Side-chain edits in a nanobody modelled against a VOC family virulence protein

The target was a VOC family virulence protein from Actinomycetota, or possibly one domain of it.

Target sequence: MRVTGVDHLVVNVADVERSLSWYADVLGLEPLRADEWRRGEVPFPSVRVNESTVIDLFESRRSGVNVDHFCLVIEPVDLDGLVASGRLDVRSGPGPRWGARGTGQSIYISDPDGNTIELRHYG

Starting nanobody, numbered sequentially along the chain: QVQLVESGGGLVQPGRSLRLSCAASGYDFSFDILAWYRQAPGKQRELVASITSLGNTNYADSVKGRFTISRDNGKNTVYLQMNSLKPEDTAVYYCNVARADYWGQGTQVTVSS

Computed backbone of the complex, before any changes:
């Protein structure tokens, strides 16, 4: 198993419209699914960092835990075999999930401090 | 096979409560963002509530303070507690796994006198 990049982070923000404007105006990041979110079609929009990375903006009250999870891209591997190996604290998966590069195959693991990490590959 | 099955709908009088459940099989959604949507006749489906794996929630303005989304990952189940129901809440309610685009078949909620 080899990590090759960051796919996304899911962050909690108090005001999604304010955050969309801030990321666009200050950092130049293009919004994704913002109109769909405004129409109630998806639960959150995103901003694009580059071809392979986005930040998802979930509207929620601020707390001491402001990152829901982050996702790392790995080189393609037999995820069922990885889960069965018992080497990771696998909490969920495998299964399909869309991310920064479209739909990939994902598992969710815990690190030693209980942080949630998604691992995904795109084949 | 992935299935999401909603239950708990029914006919109730205004001011009463219902609790909807959605159980998943064939897919473990413990770390997905889960959502409830509703669709009234002749209207577009609309987001009602969503919840992250850490329990952060968001609600449509029309239901804030009345509805509560929750999850029990051990049972692979998401819930919608609906209090102080109004006729405007009449709709088919659907659960959804946002990133995987999985949807249930829906459960009817009818609020009328």
């Amino acid at each position: 198993m080899r990590v090759t990049g960051v796919d996304h982070l899911v962050v909690n923000v108090a005001d999604v419209e304010r955050s969309l404007s801030w990321y666009a105006d200050v950092l130049g990041l293009e919004p994704l699914r913002a109109d769909e979110w405004r129409r109630g079609e998806v639960p959150f929009p995103s901003v694009r960092v580059n071809e392979s990375t986005v930040i998802d903006l979930f509207e929620s009250r601020r707390s001491g835990v402001n990152v829901d999870h982050f996702c790392l891209v790995i080189e393609p591997v037999d995820l069922d075999g990885l889960v069965a190996s018992g080497r990771l604290d696998v909490r969920s998966g495998p299964g399909p999930r869309w991310g920064a590069r479209g739909t990939g195959q994902s598992i969710y693991i815990s690190d030693p401090d209980g942080n949630t990490i998604e691992l995904r590959h795109y084949g | 096979q992935v299935q999401l099955v909603e239950s708990g709908g029914g006919l109730v009088q205004p001011g009463r409560s219902l609790r909807l459940s959605c159980a998943a099989s064939g897919y473990d959604f413990s770390f997905d963002i889960l959502a409830w949507y509703r669709q009234a006749p002749g209207k577009q489906r609309e987001l009602v509530a969503s919840i992250t794996s850490l329990g952060n929630t968001n609600y449509a303005d029309s239901v804030k303070g009345r509805f509560t989304i929750s999850r029990d990952n051990g049972k692979n189940t998401v819930y919608l507690q609906m209090n102080s129901l109004k006729p405007e809440d009449t709709a088919v309610y659907y659960c959804n796994v946002a990133r995987a685009d999985y949807w249930g078949q829906g459960t009817q909620v009818t609020v009328s006198s």

All structures were generated by computation, and the effects on binding were predicted from those models rather than measured.

The first mutant was Ile33Thr/Asn56Asp. In the starting nanobody, which served as the parent, Ile33 of CDR1 lay against the target's Phe44 and Phe58, and Asn56 of CDR2 touched the target's Asn12, Phe58 and Ser60. The mutant ranked worse and was set aside. It could not be placed reliably on the target, so its contacts were unknown. Threonine offers less nonpolar surface to aromatic rings, and aspartate brings a charge that is costly to bury, but the two effects could not be separated.

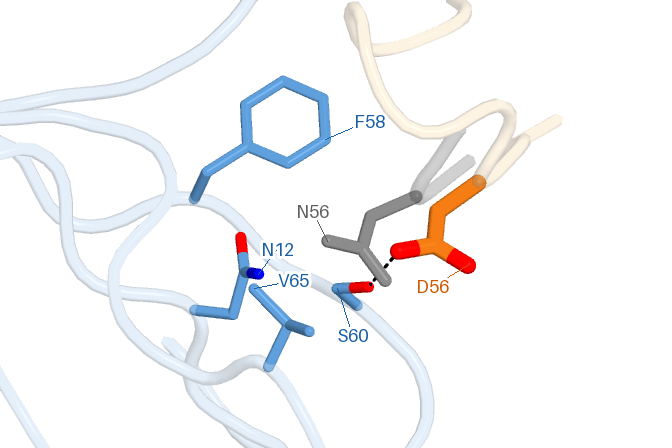
The Asn56Asp edit beside target Asn12, Phe58, Ser60 and Val65, with the old side chain in gray, the new one in orange and the target's residues in blue. Here and below, any dashes link polar atoms that lie close in one sampled model; the text counts only contacts that most of the models share.

Asp32Ser changed a CDR1 residue that formed a salt bridge with the target's Arg97. The result was a predicted loss, with no dependable model of the complex. Serine is short and neutral, so the likely cause was removal of the charge that paired with the arginine.

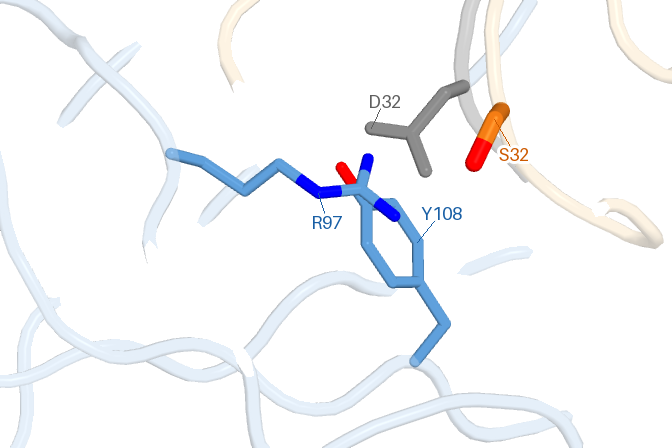
The Asp32Ser edit with target Arg97 and Tyr108.

Asn58Lys/Arg99Asn altered two loops. Asn58 of CDR2 rested on the target's Phe58 and Glu59 and hydrogen-bonded to the latter's side chain and backbone. Arg99 of CDR3 lay among the target's His8, Phe44, Arg97 and Trp98, formed a salt bridge with its Asp56, and hydrogen-bonded to the Trp98 backbone, despite the like charge of target Arg120 nearby. The pair was predicted to weaken binding, and the binding mode became uncertain. Asparagine lacks the reach and charge of arginine, while lysine cannot copy the hydrogen bonding of an amide. Either edit could have been responsible.

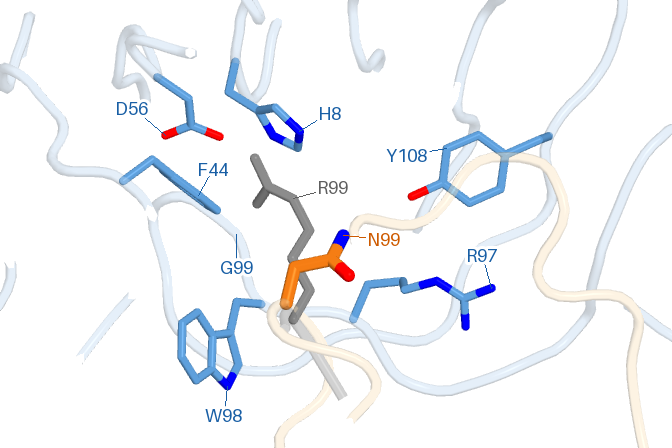
The Arg99Asn edit with target His8, Phe44, Asp56, Arg97, Trp98, Gly99 and Tyr108.

In Thr52Trp, the edited CDR2 residue had touched the target's Phe58 and Asp68 and hydrogen-bonded to the aspartate. This mutant ranked worse than the parent and yielded no trustworthy arrangement of the two proteins. An indole ring was probably too bulky for a site where a small hydroxyl-bearing side chain had fitted.

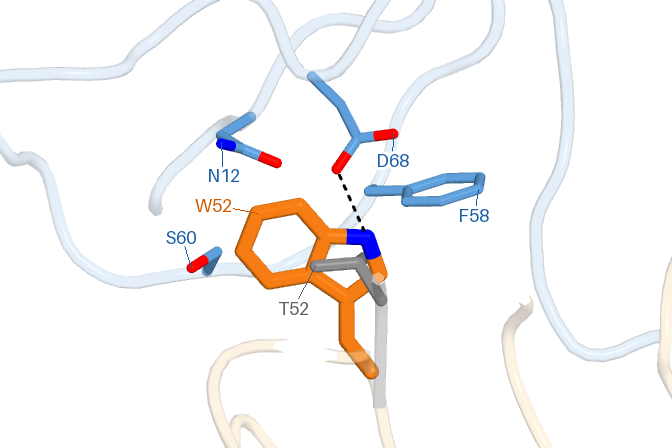
The Thr52Trp edit with target Asn12, Phe58, Ser60 and Asp68.

Ala100Phe enlarged a CDR3 residue that only grazed the target's Pro96. A loss was predicted, and the nanobody's position on the target was poorly defined. The slight original contact did not explain this, though a large ring might have disturbed the loop next to Arg99.

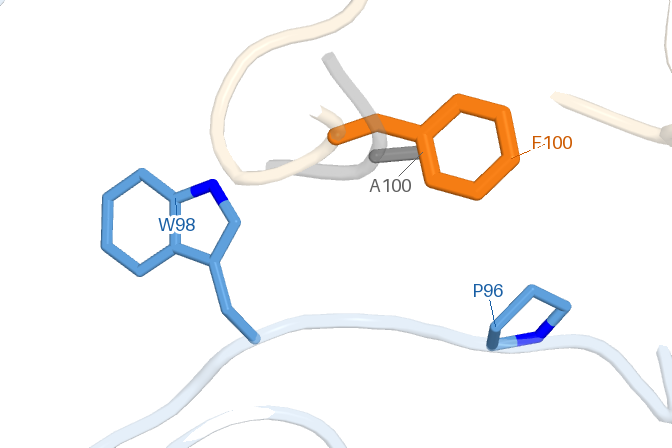
The Ala100Phe edit with target Pro96 and Trp98.

Phe31Leu replaced a CDR1 ring that nestled against the target's Arg91, Tyr108 and Thr116. The edit was predicted to weaken binding and left no reliable model to inspect. Leucine is also hydrophobic, which suggested that the site depended on the size or flat face of phenylalanine, a shape well suited to lying against arginine and tyrosine.

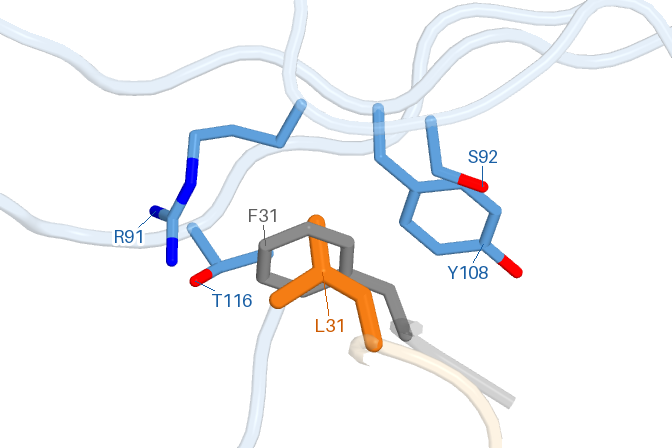
The Phe31Leu edit with target Arg91, Ser92, Tyr108 and Thr116.

Leu54Ser was made in CDR2, where the leucine leaned on the target's Asp68. The ranking was essentially unchanged, and the parent was retained. Ser54 hydrogen-bonded to Asp68 through both its backbone and its side chain. These bonds may only have repaid the cost of taking polar groups out of water, but the result showed that the bulk of leucine was dispensable.

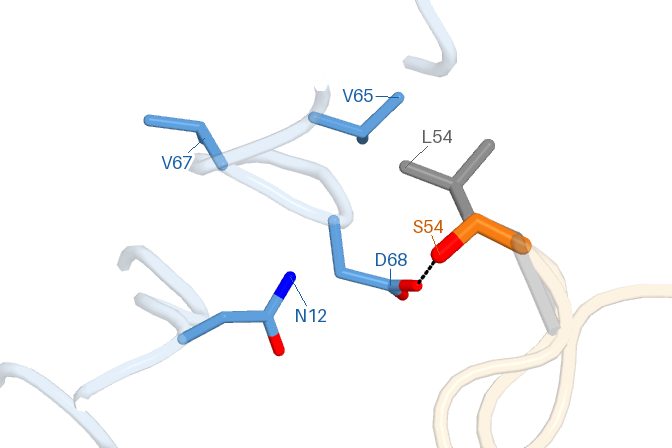
The Leu54Ser edit with target Asn12, Val65, Val67 and Asp68.

Arg99Tyr changed, on its own, the CDR3 residue that paired with the target's Asp56 and lay along its Trp98. It ranked worse, and no convincing complex emerged. Tyrosine can pack among aromatic residues but cannot form a salt bridge. Together with the earlier mutant containing Asn99, this suggested that the site needed a long, positively charged side chain.

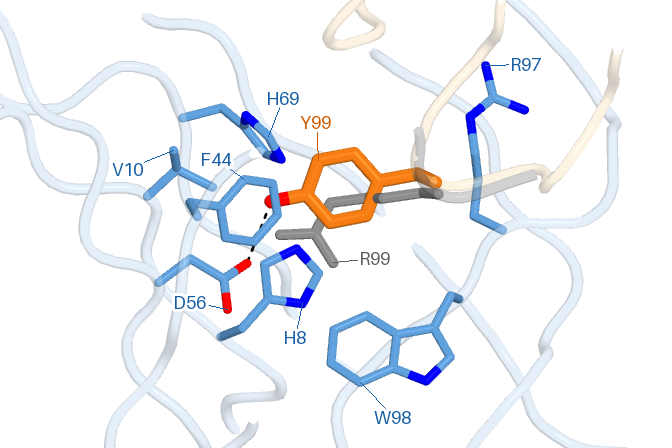
The Arg99Tyr edit with target His8, Val10, Phe44, Asp56, His69, Arg97 and Trp98.

Ala98Asp introduced a charge at a CDR3 position touching the target's Pro43. Predicted binding stayed about level, and the edit was not adopted. Asp98 still met Pro43 but found no charged partner. Elsewhere, the nanobody's Leu47 lost its packing against target Gly40, and its Asn58 lost contact with target Phe58 and the hydrogen bond to the Glu59 side chain. Those contacts were apparently not decisive.

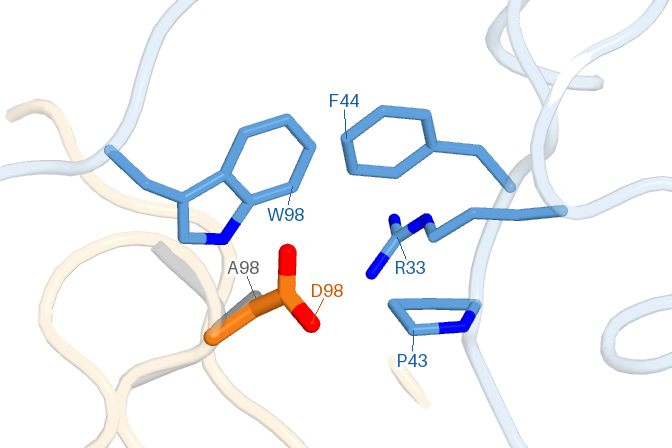
The Ala98Asp edit with target Arg33, Pro43, Phe44 and Trp98.

Ser53Gly removed a CDR2 side chain that hydrogen-bonded to the target's Asp68. The modelled interface improved, and this mutant became the parent. Gly53 made only glancing contact with Asp68, while the nanobody's Phe31 gained contact with target His69. Glycine takes up little room and allows unusual backbone angles, so it may have let the loops settle more favorably, outweighing the lost bond.

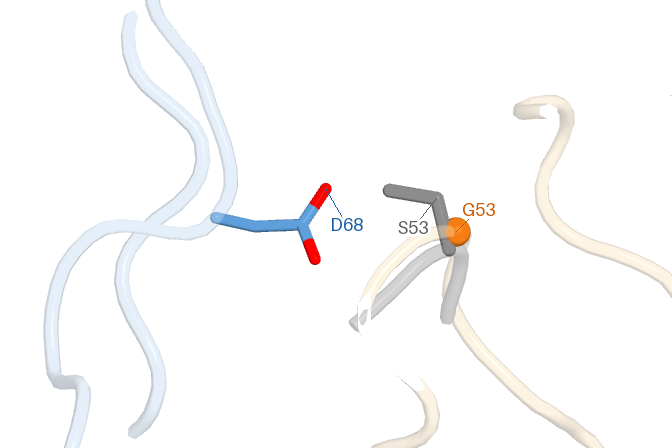
The Ser53Gly edit with target Asp68.

On the Gly53 parent, Leu54Ala shortened the neighboring residue, which had rested against the target's Asp68. The predicted gain was large, and the edit was carried forward. Ala54 touched target Val65, and the backbones of both Gly53 and Ala54 now hydrogen-bonded to Asp68. The nanobody's Asn56 also packed against target Asn12 and gained a hydrogen bond to Ser63. A compact turn probably presented its backbone amides to the carboxylate while the methyl group met the valine. Serine had bonded to Asp68 from this position without benefit, so the difference may have lain in that nonpolar contact, in the adjacent glycine, or in both.

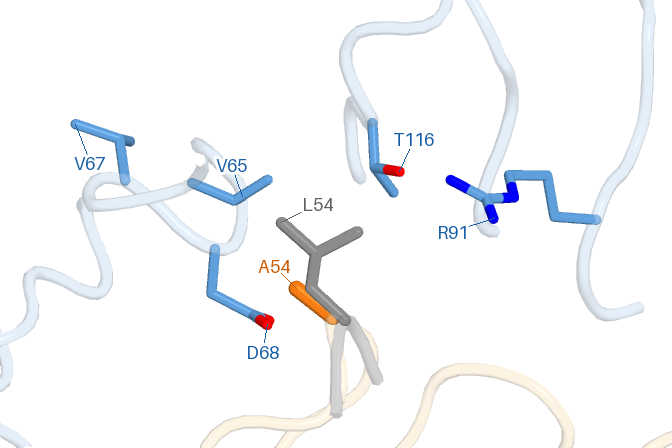
The Leu54Ala edit with target Val65, Val67, Asp68, Arg91 and Thr116.

Gly53His placed a ring at the CDR2 position whose backbone now bonded to the target's Asp68. The modelled interface deteriorated sharply, and glycine was kept. His53 made its own hydrogen bond to Asp68 and reached target Thr116, and the nanobody's Ile33 touched target Phe58. However, the backbone bond from position 53 was gone, and the nanobody's Phe31 lost its contacts with target Asp68 and His69 and its backbone bond to Ser92. As with serine, a side chain here seemed to prevent Phe31 from seating fully.

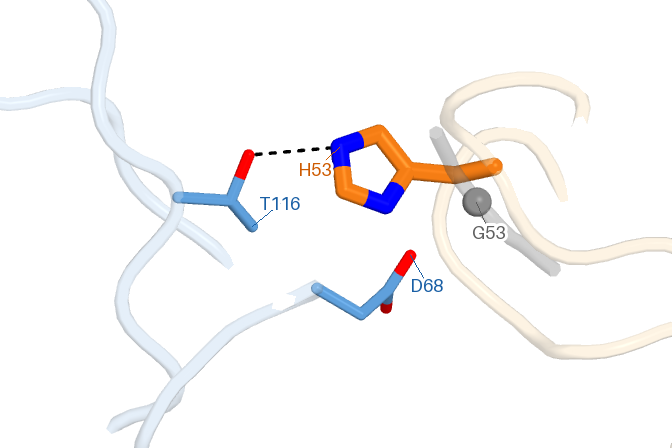
The Gly53His edit with target Asp68 and Thr116.

Tyr27Gln exchanged a CDR1 residue that hydrogen-bonded to the target's Arg97. It ranked below the parent. Gln27 kept a bond to Arg97 and added one to the backbone of target Pro94, while the nanobody's Asp28 and Ile33 gained contacts with target Ser92 and Phe58, respectively. Yet Phe31 again lost its hold on target Asp68, His69 and Ser92. The tyrosine ring may have supported a CDR1 shape that the flexible glutamine could not.

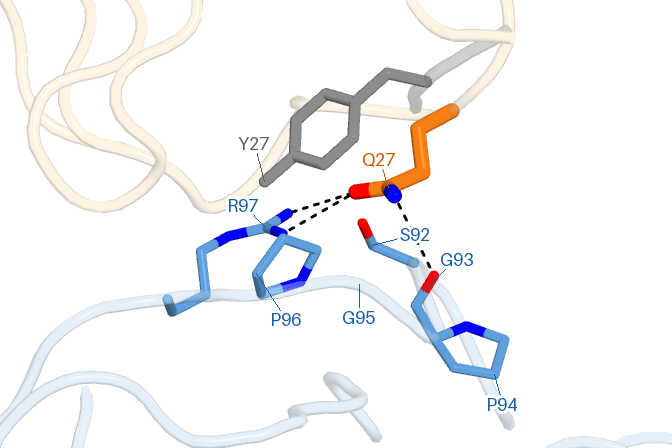
The Tyr27Gln edit with target Ser92, Gly93, Pro94, Gly95, Pro96 and Arg97.

Phe29Ile/Ile33Leu changed two CDR1 residues. In the parent, Phe29 only brushed the target's Ser92, and Ile33 lay against its Phe44. The combination was predicted to strengthen binding and became the new parent. Ile29 made no persistent contact with the target, whereas Leu33 spanned target Pro43, Phe44 and Phe58. The backbone bond to target Ser92 passed from the nanobody's Phe31 to Asp28, and its Ala98 no longer packed against Pro43. Leucine branches farther from the backbone than isoleucine and may have filled this hydrophobic patch better, but an effect of Ile29 on loop shape could not be excluded.

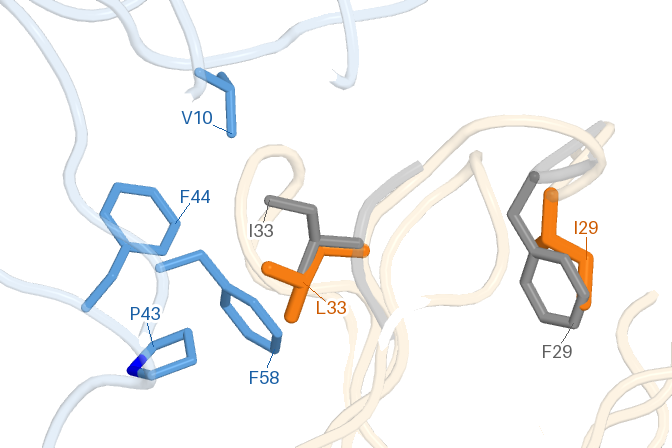
The Ile33Leu and Phe29Ile edits with target Val10, Pro43, Phe44 and Phe58.

Asn56Arg lengthened a CDR2 residue that touched the target's Asn12 and Phe58 and hydrogen-bonded to Ser63 and the Val65 backbone. The outcome was a predicted loss. Arg56 preserved those bonds and added one to target Ser60, and the nanobody's Ser30 engaged target Ser92. However, neither Arg56 nor the nanobody's Ser50 packed against target Phe58, and its Phe31 and Thr52 lost interactions with Asp68. Accommodating the long side chain probably shifted CDR2. Like the earlier mutant containing Asp56, this was consistent with a preference for a compact, neutral residue.

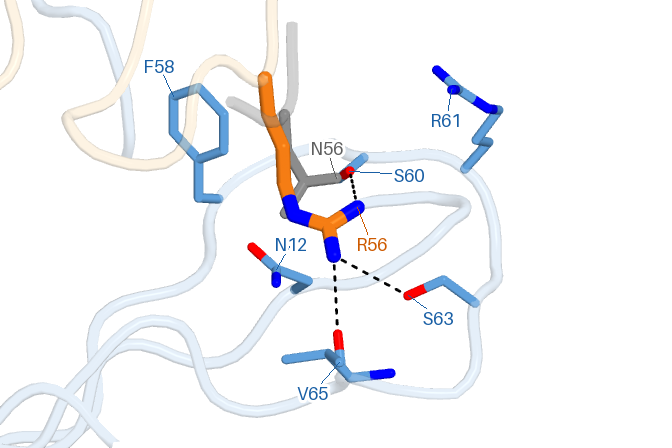
The Asn56Arg edit with target Asn12, Phe58, Ser60, Arg61, Ser63 and Val65.

Thr52Tyr replaced the CDR2 threonine that lay on the target's Phe58 and hydrogen-bonded to Asp68. It ranked far worse. Tyr52 packed broadly against target Val10, Phe44, Phe58, Asp68 and His69, and the nanobody's Asn56 reached target Ser60, but position 52 no longer bonded to Asp68. The nanobody's Phe31 also lost contact with target Asp68 and His69, and its Ala54 with Val65. In keeping with the tryptophan result, a large ring seemed to make its contacts at the expense of its neighbors.

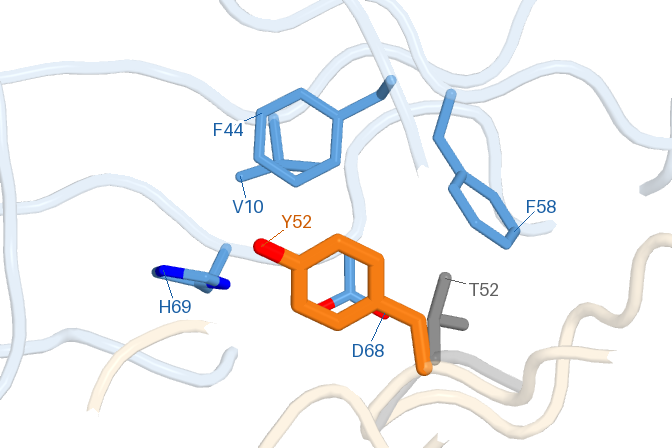
The Thr52Tyr edit with target Val10, Phe44, Phe58, Asp68 and His69.

Leu33Phe/Ser50Lys enlarged two residues facing the same patch. Leu33 of CDR1 covered the target's Pro43, Phe44 and Phe58, and Ser50 of CDR2 also touched Phe58. The modelled interface deteriorated greatly, and the parent was retained. Phe33 now lay against target Val10, Phe44 and His69, while Lys50 touched Pro43 and Phe58 and bonded to the Pro43 backbone. The nanobody's Ser30 and Asn56 gained bonds to target Ser92 and Ser60, respectively, but Phe31 lost target Asp68 and His69, and framework Leu47 lost its backbone bond to target Gly40. Crowding or a poorly compensated lysine charge was plausible, though neither edit was tested alone.

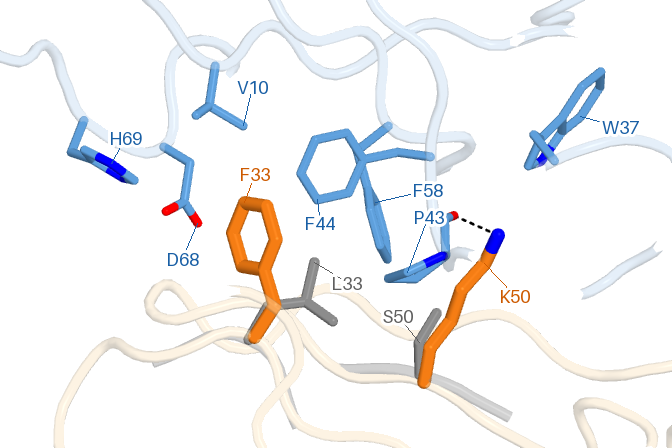
The Leu33Phe and Ser50Lys edits with target Val10, Trp37, Pro43, Phe44, Phe58, Asp68 and His69.

The best design overall carried Phe29Ile/Ile33Leu/Ser53Gly/Leu54Ala. It ranked far better than the starting nanobody, and its interface was predicted with confidence.

Final sequence: QVQLVESGGGLVQPGRSLRLSCAASGYDISFDLLAWYRQAPGKQRELVASITGAGNTNYADSVKGRFTISRDNGKNTVYLQMNSLKPEDTAVYYCNVARADYWGQGTQVTVSS

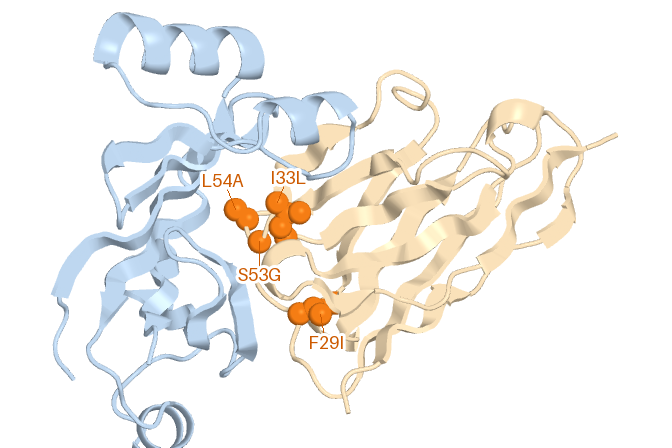
The whole final complex, with the target in pale blue, the nanobody in pale orange and the side chains that differ from the start as orange spheres.

For this target, the predictions favor a binder with two charge pairs: Arg99 reaching the target's Asp56 alongside Trp98, and Asp32 meeting its Arg97. They favor aromatic residues in CDR1, with Tyr27 beside target Arg97 and Phe31 seated against target Asp68, His69, Arg91, Tyr108 and Thr116. The target's Pro43, Phe44 and Phe58 appear best served by a medium-sized aliphatic residue such as Leu33, although its benefit was predicted only together with Ile29. Around target Asp68 and Val65, the predictions favor a compact CDR2, with Thr52 supplying a hydroxyl, Gly53 and Ala54 offering their backbones, and a neutral Asn56 bonding to the target's nearby loop. The binder's Asn58 and framework Tyr37 and Leu47 complete the modelled interface, though none was edited alone.

The predictions disfavor removing either charge pair, placing rings at binder positions 52, 53 or 100, putting arginine at 56, and enlarging 33 and 50 together. Above all, they argue against new contacts that cost Phe31 or the CDR2 turn its close fit around the target's Asp68.